# Designing a minibinder against PurS

The target is phosphoribosylformylglycinamidine synthase subunit PurS from Bacteroidota.

Target sequence: MKFIAHIDVMPLKELLDPQGKAVQAALKQLGLNQTEDVRIGKHIELTLESADASEARQIAEQACEQLLANPVMEYAHIQIVPAPDSQAS

Starting binder: GEEEEEEEDEPLSRRELGRLIHFLEYAFPGMDFAEARDLVSNMSNRKLRRAKRLQERYIRSVRRAARSGEASDEVLEELYDELYEEAKEILDEQ

Backbone model:
């Protein structure tokens, strides 16, 4: 059965986000001075095959720990949904 | 000494290498994944271990500042600047 893992990877909240700082500076140069804090991450959609949603989550968690994120400096939020062409039972 | 030789004989795991790829992307915002992966794949084990220790030290310094109530924007920028300069030194080392 196919699932889609929606994965958001962000720098840990206690860390400065250098990409976010660069974007914040660019926004201020454009005159958007009301903007104060910008944080940039990745949204990853991972299609995977598993028996159920619980197994799909475990696979996505392993992918994040092993490659998609660096848990020393980042956190990941994972949502699992059935793939659009999966048959409902 | 001899403990260094033991660490030198045991390469970093694929997971640890993957973490360092993301660390380089973090330290150098203009660097993409492919550039970071290429750098990591060409670094000696000693450089990789130095980068890993730098990452660990950076995290400890940020958390120490947060716990002491000293994690202002200025302090966090200074810690990042120090990280950036040492990361650059590691990459430039012969």
């Amino acid at each position: 059965m196919k699932f889609i893992a929606h994965i958001d990877v962000m720098p840990l909240k206690e860390l400065l986000d250098p990409q976010g700082k660069a974007v914040q500076a660019a926004l201020k140069q454009l005159g958007l001075n009301q903007t104060e804090d910008v944080r940039i991450g990745k949204h990853i959609e991972l299609t995977l095959e598993s028996a159920d949603a619980s197994e799909a989550r475990q696979i996505a968690e392993q992918a994040c720990e092993q490659l998609l994120a660096n848990p020393v400096m980042e956190y990941a939020h994972i949502q699992i949904v059935p793939a659009p062409d999966s048959q409902a039972s | 000494g001899e403990e260094e030789e033991e660490e030198e004989d045991e390469p970093l795991s694929r997971r640890e290498l993957g973490r360092l790829i993301h660390f380089l992307e973090y330290a150098f915002p203009g660097m993409d994944f492919a550039e970071a992966r290429d750098l990591v794949s060409n670094m000696s084990n000693r450089k990789l271990r130095r980068a890993k220790r730098l990452q660990e030290r950076y995290i400890r310094s940020v958390r120490r500042a947060a716990r002491s109530g000293e994690a202002s924007d200025e302090v966090l920028e200074e810690l990042y600047d120090e990280l950036y300069e040492e990361a650059k030194e590691i990459l430039d080392e012969q």

Every structure and outcome here comes from a computational prediction, and none has been confirmed by experiment.

## The surface around target L15 and M73

Problem: Is the binder variant F23Y+Y26F+V62F predicted to bind more strongly than the starting design?

Solution: No, it appears to bind much more weakly. Binder Y26 donates or accepts a hydrogen bond at the backbone of target L16, which phenylalanine cannot do without a hydroxyl. Binder Y23 still meets target M73, while F62 trades target E14 for L16. The lost bond is a plausible cause, though no substitution is tested alone.

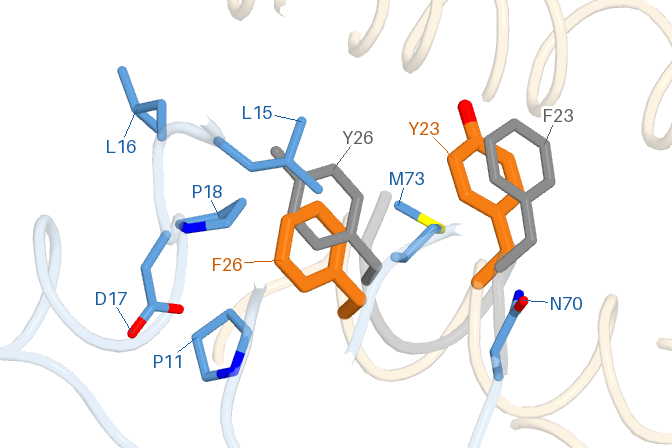
Y26F and F23Y near target L15, L16, P18 and M73, with old side chains gray, new ones orange and target residues blue. Each close-up shows one of several predicted models, with close polar atoms joined by dashes; the discussion ignores those that don't recur across predictions.

Problem: How does E25S+P29F+Y58F compare with the working design, still the starting sequence?

Solution: It probably underperforms by a wide margin. The model cannot place this variant reliably, so its new contacts are unknown. The substitutions remove binder E25's salt bridge to target K42, and alter both the loop proline resting on target P18 and Q19 and a tyrosine against M73.

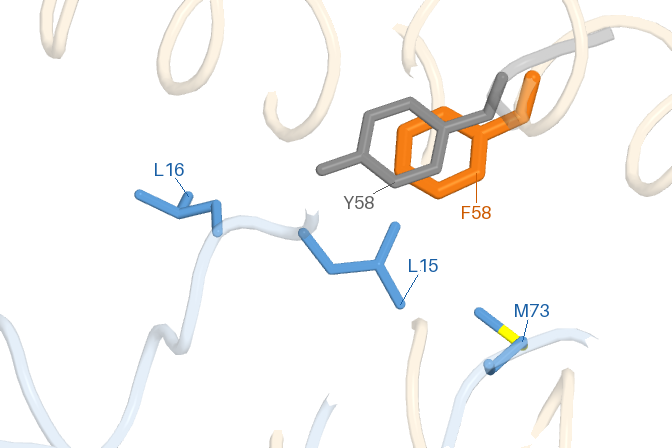
Y58F beside target L15, L16 and M73.

Problem: Is G18N+I59M+Y84H expected to keep, gain or lose binding?

Solution: It is likely to gain binding. In binder helix 2, N18 hydrogen-bonds to the backbone of target Q66 and touches L67, where glycine made no lasting contact. In helix 4, the long, flexible M59 keeps target L15 and also reaches M73. Either may outweigh binder L76 and E77 slipping off target L16. Position 84 stays off the interface, and all three substitutions enter the working design.

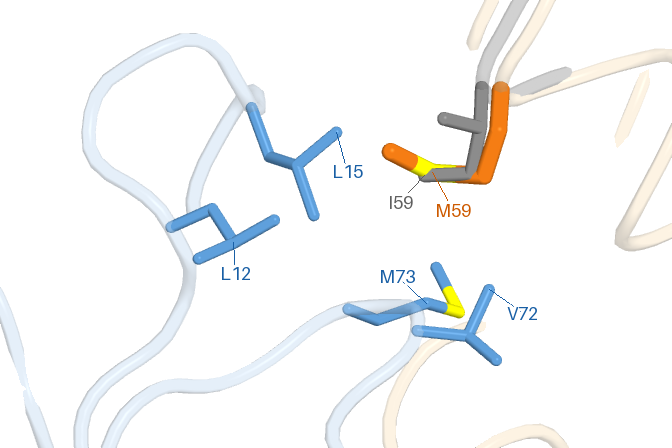
I59M among target L12, L15, V72 and M73.

Problem: Does the model see F23Y+M59A+L76P as an improvement or a liability?

Solution: It's a serious predicted liability. Binder A59 touches target V72 but no longer spans L15 and M73, and binder R63 loses its salt bridge to target E14. Binder Y23 stays on target M73. Position 76 only grazes the target before and after, but proline could disrupt helix 5.

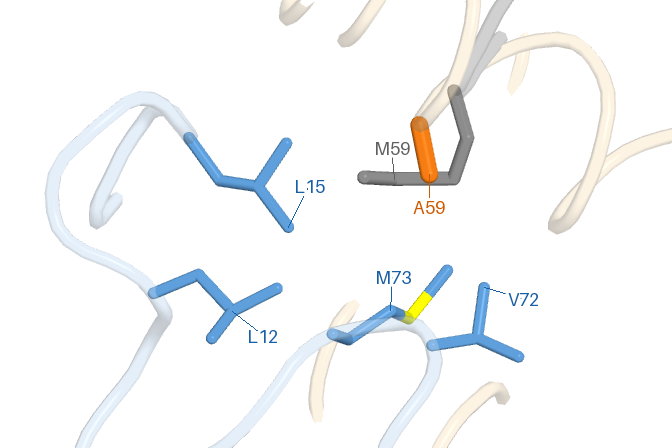
M59A near target L12, L15, V72 and M73.

## The stretch from target E65 to P71

Problem: Is N18L+V62F predicted to bind more strongly?

Solution: No, it appears much weaker. Binder L18 still touches target L67, but its nonpolar side chain cannot hydrogen-bond to the Q66 backbone. Binder F62 keeps target E14 and L15, yet neighboring R63 loses its salt bridge, perhaps crowded by the ring.

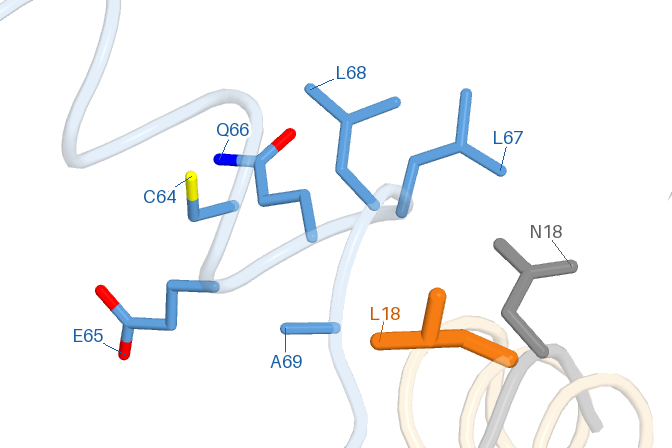
N18L beside target E65, Q66 and L67.

Problem: How does R19Y+F33I+Q55Y fare against the working design?

Solution: It probably underperforms. Binder Y19 keeps the backbone bond to target N70, adds one to the E65 backbone and touches A69. However, binder Y55 loses glutamine's hydrogen bond to target N70 while staying against V72 and M73, and I33 gives up a faint touch on L67. The gains at position 19 apparently do not cover the costs.

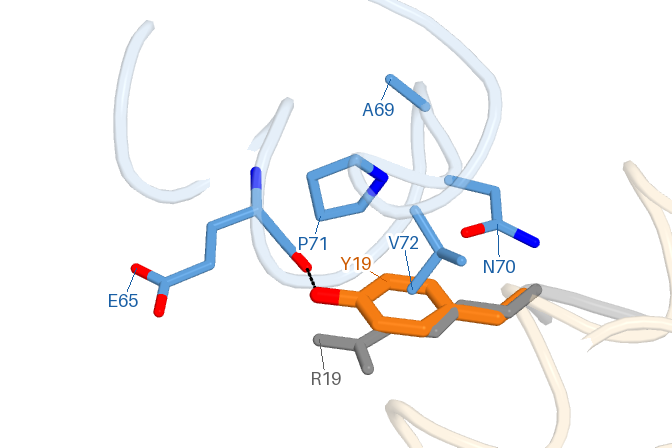
R19Y near target E65, A69, N70 and P71.

## Along helix 2 and across to helix 4

Problem: Should we expect R15Q+Y26M to keep, gain or lose binding?

Solution: It is likely to lose binding. Binder Q15 swaps arginine's contact with target E65 and Q66 for a hydrogen bond to the E65 backbone. Binder M26 still covers target P18 and M73 but loses L16, backbone bond included. Binder L76 returns to target L16, seemingly without compensating.

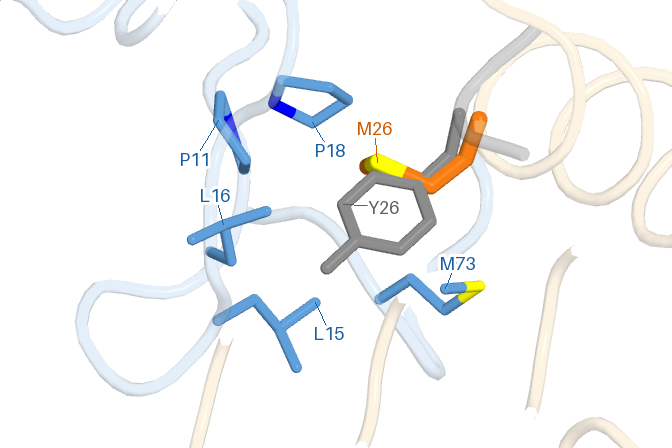
Y26M near target L15, L16, P18 and M73.

Problem: Is N18K+P29Y+V62K predicted to help binding or hurt it?

Solution: It is predicted to hurt badly, and no dependable bound arrangement emerges. Lysines replace the binder's partner for the target Q66 backbone and its compact valine against E14 and L15, while tyrosine replaces the proline on P18. Charge beside a leucine or a looser loop could each be costly.

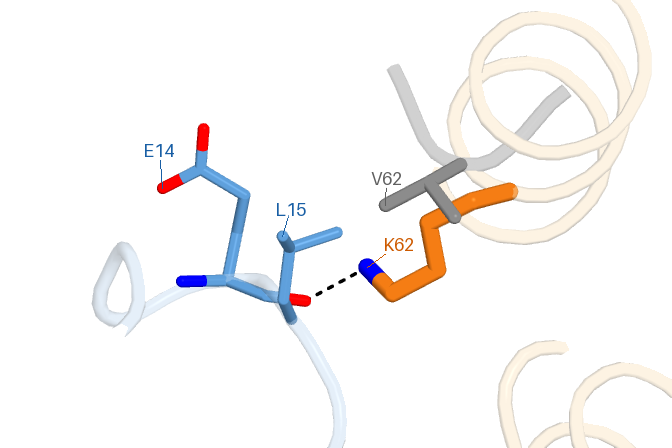
V62K beside target E14 and L15.

Problem: Is R15Q+Y26E+V62L predicted to bind more strongly?

Solution: No, it appears far weaker, and its position on the target is uncertain. The milder loss with R15Q+Y26M points toward the other two substitutions. Binder E26 would bring a charge to the nonpolar target residues L16, P18 and M73, though the larger L62 may contribute.

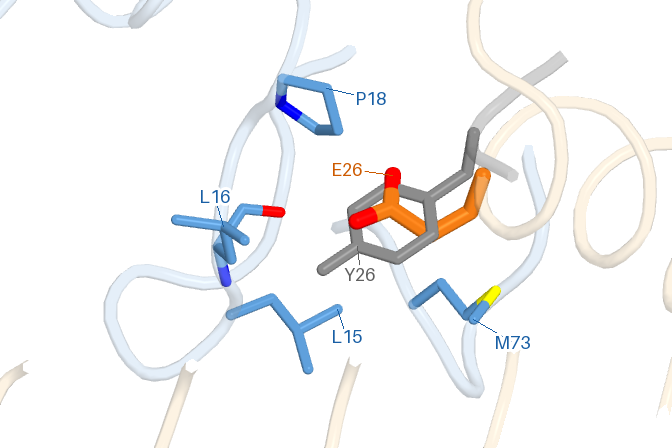
Y26E near target L15, L16, P18 and M73.

Problem: How does R15D+F23Y measure up to the working design?

Solution: It probably falls far short. Binder R15 lies along target E65 and Q66, whereas the short D15 only brushes Q66 and may be repelled by the acidic E65. Binder Y23 keeps target M73. Every F23Y variant fares poorly, hinting that a hydroxyl is unwelcome here, but it never appears alone.

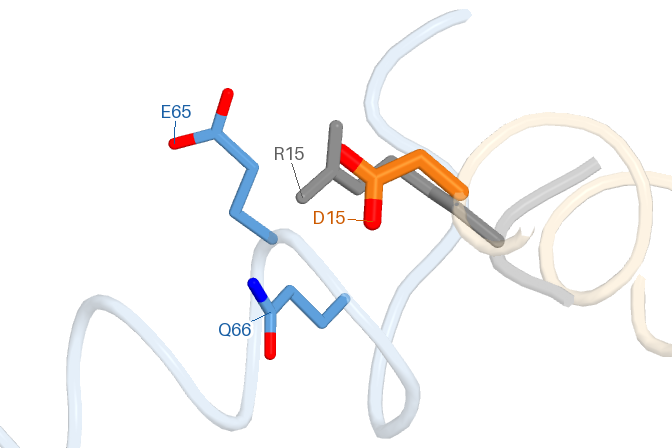
R15D beside target E65 and Q66.

Problem: Is N18S+F23L+M59K expected to keep, gain or lose binding?

Solution: It is likely to lose a great deal. Binder S18 hydrogen-bonds to the backbones of target Q66 and L67, and K59 to that of V72. But K59 leaves target L15 and M73, and binder L23 only skims N70 and M73. New hydrogen bonds seem a poor exchange for this nonpolar contact.

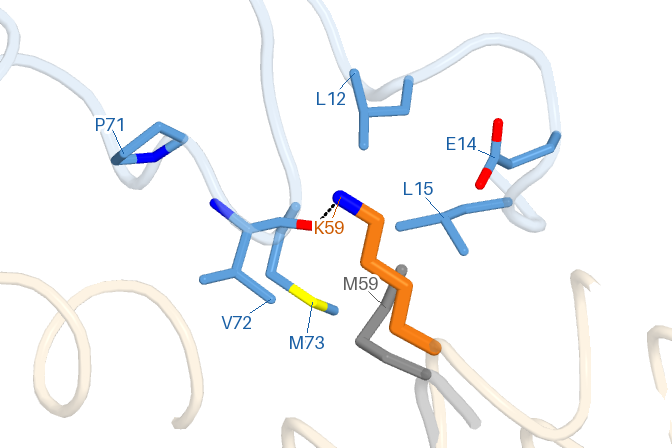
M59K near target L15, P71, V72 and M73.

Problem: Does the model favor R15W+Y26L, or count it a liability?

Solution: It's a predicted liability. Binder W15 keeps target Q66 but loses E65. Binder L26, like methionine, holds target P18 and M73 while losing L16 and its backbone bond. Hydrophobic bulk seems to do only part of tyrosine's job.

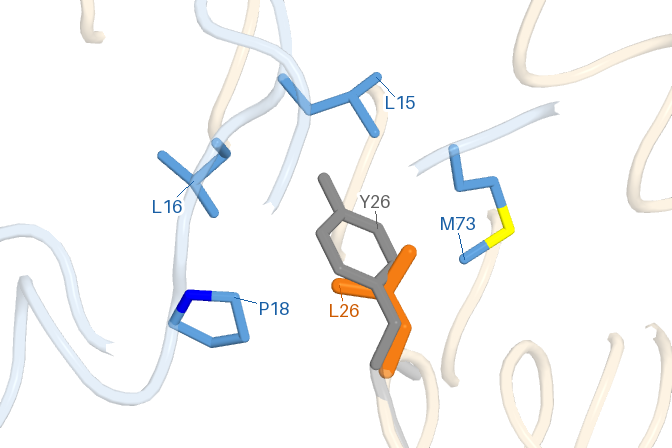
Y26L near target L15, L16, P18 and M73.

Problem: Is R15A+Y26Q+Y58H predicted to bind more strongly?

Solution: No, it appears much weaker, with no trustworthy placement from which to read contacts. Alanine shortens the binder side chain facing target E65 and Q66, and two tyrosines touching target M73 give way to smaller polar residues. That methionine plausibly needs more nonpolar cover.

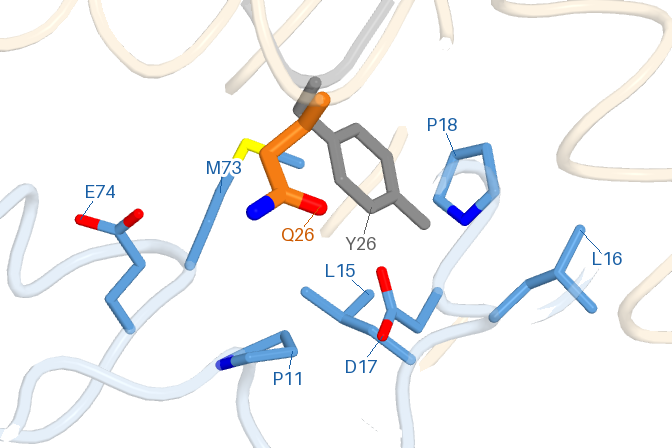
Y26Q near target L16, P18 and M73.

## The loop at target N70 to M73

Problem: How does R19I+F23V+E25L compare with the working design?

Solution: It probably does far worse. Binder I19 shifts from target N70 toward V72, losing its backbone bond, V23 hardly reaches M73, and L25 cannot form the salt bridge to K42. Binder Q55 also loses target N70 and V72, while N18 moves its hydrogen bond from target Q66 to E65. Helix 2 seems to have slid, perhaps because β-branched residues suit helices poorly.

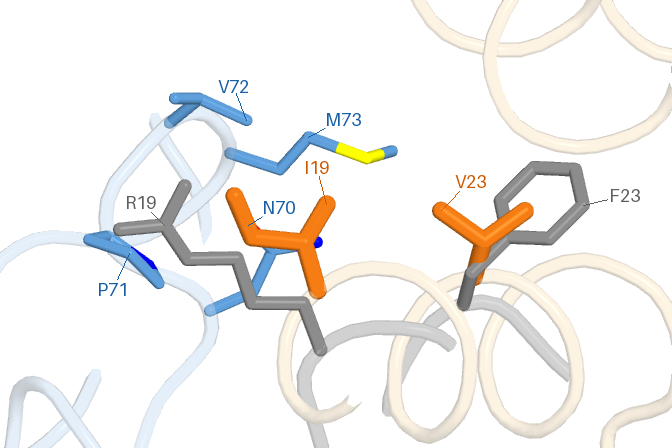
R19I and F23V near target N70, P71, V72 and M73.

Problem: Would F23S+Q55S be expected to keep, gain or lose binding?

Solution: A large loss is likely. Both binder serines make only glancing contact with target M73, and S55 lacks glutamine's hydrogen bond to N70 and its contact with V72. They appear too short to fill the space against this loop.

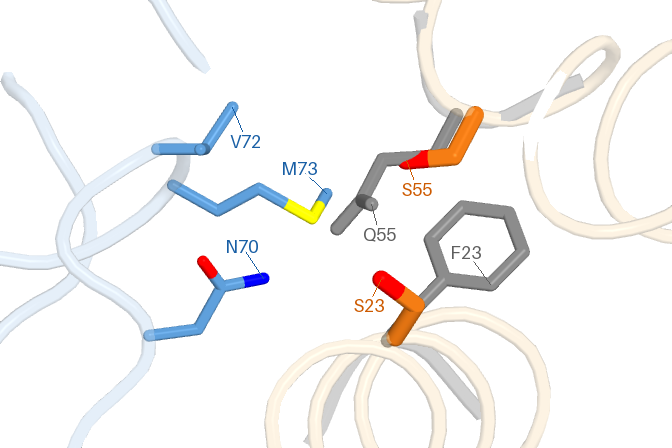
Q55S and F23S near target N70, V72 and M73.

## Helices 4 and 5 and the binder's periphery

Problem: Is V62L+Y80F a predicted improvement or a liability?

Solution: It's a liability in the model. Binder L62 keeps target L15 but loses E14, while F80 meets L16 and P18 just as tyrosine does. The visible change is at position 62, though the missing hydroxyl at 80 could also matter.

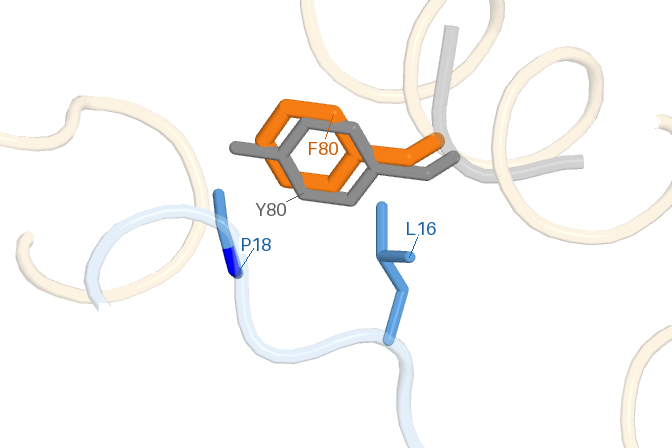
Y80F beside target L16 and P18.

Problem: Is Y58F+R63E+Y80L predicted to bind more strongly?

Solution: No, it appears weaker. Binder E63 loses the salt bridge to target E14 and now shares its charge, and L80 keeps P18 but loses L16. These losses seem to outweigh binder F58 reaching target L15, H22 gaining L68, and L76 and E77 returning to L16.

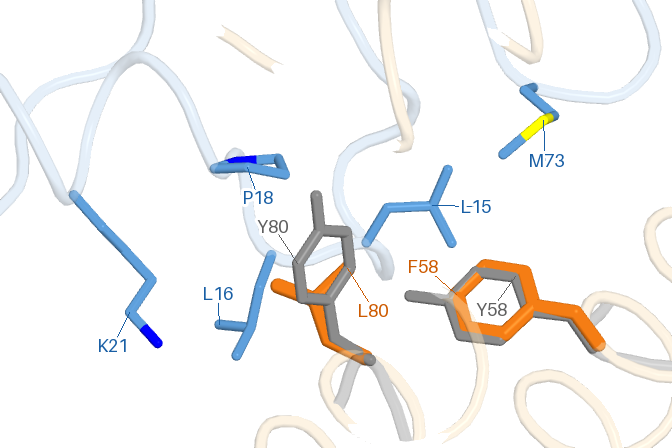
Y58F and Y80L near target L15, L16, P18 and M73.

Problem: How does L48A+K88E fare against the working design?

Solution: It probably outperforms it. Neither position, in binder helices 4 and 5, has a lasting target contact before or after. Elsewhere, binder H22 gains target L68, and L76 and E77 regain L16. The helices may settle differently, but direct contacts do not explain the effect. Both substitutions join the working design.

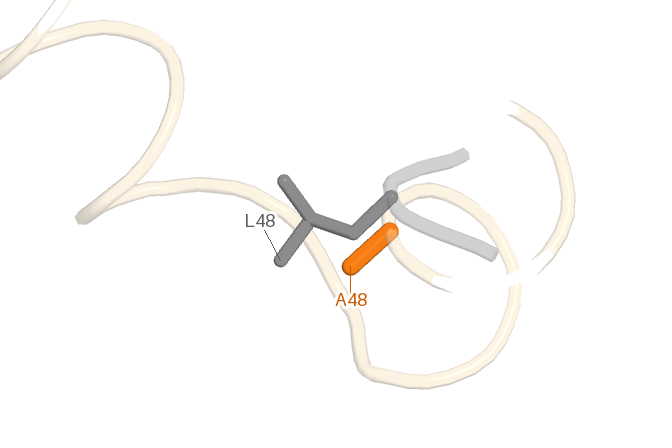
L48A, with no target residue close enough to draw.

Problem: Is F23M+N42A+E86Q expected to keep, gain or lose binding?

Solution: It is likely to keep it. Binder M23 rests against target M73 as phenylalanine does, suggesting that a long nonpolar side chain can stand in for the ring. Binder positions 42 and 86 remain off the interface, and the working design is unchanged.

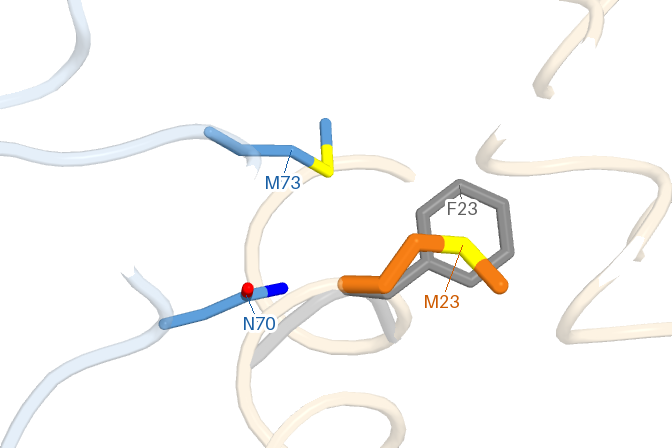
F23M beside target N70 and M73.

## What PurS asks of a binder

The best design carries G18N+L48A+I59M+Y84H+K88E and is predicted to bind far better than the start, with a confidently modelled interface.

Final binder: GEEEEEEEDEPLSRRELNRLIHFLEYAFPGMDFAEARDLVSNMSNRKARRAKRLQERYMRSVRRAARSGEASDEVLEELYDELHEEAEEILDEQ

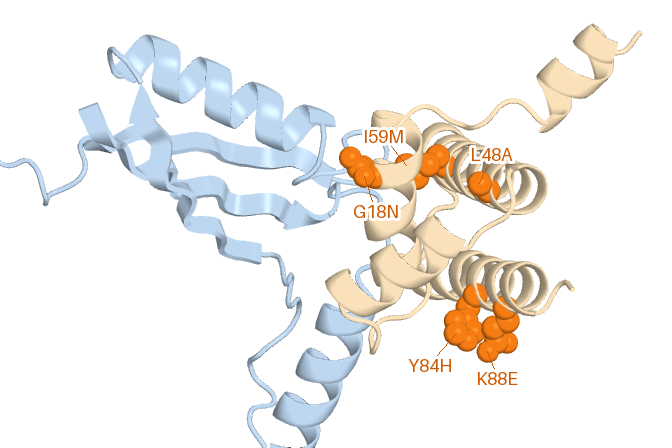
The final complex, with the target pale blue, the binder pale orange and side chains that differ from the start as orange spheres.

The predictions favor broad nonpolar cover over target L15, L16, P18 and M73. The binder supplies it with phenylalanine or methionine at 23, methionine at 59, a compact valine at 62, proline at 29 and tyrosines at 26, 58 and 80. Binder Y26 looks especially hard to replace, since it combines that cover with a hydrogen bond to the target L16 backbone.

Around this patch, the models favor well-placed polar partners: binder N18 and H22 for the backbones of target Q66 and L67, and binder Q55 and the R19 backbone for target N70. Complementary charges complete the interface, pairing binder R15, E25, R63 and D73 with target E65, K42, E14 and K21, respectively.

Because substitutions always come in groups, the cautions are inferences. The predictions discourage short side chains or tyrosine at binder 23, replacing Y26, enlarging V62, putting alanine or lysine at 59, and placing acids opposite target E14 or E65. They also suggest that extra hydrogen bonds are not worth uncovering the nonpolar patch.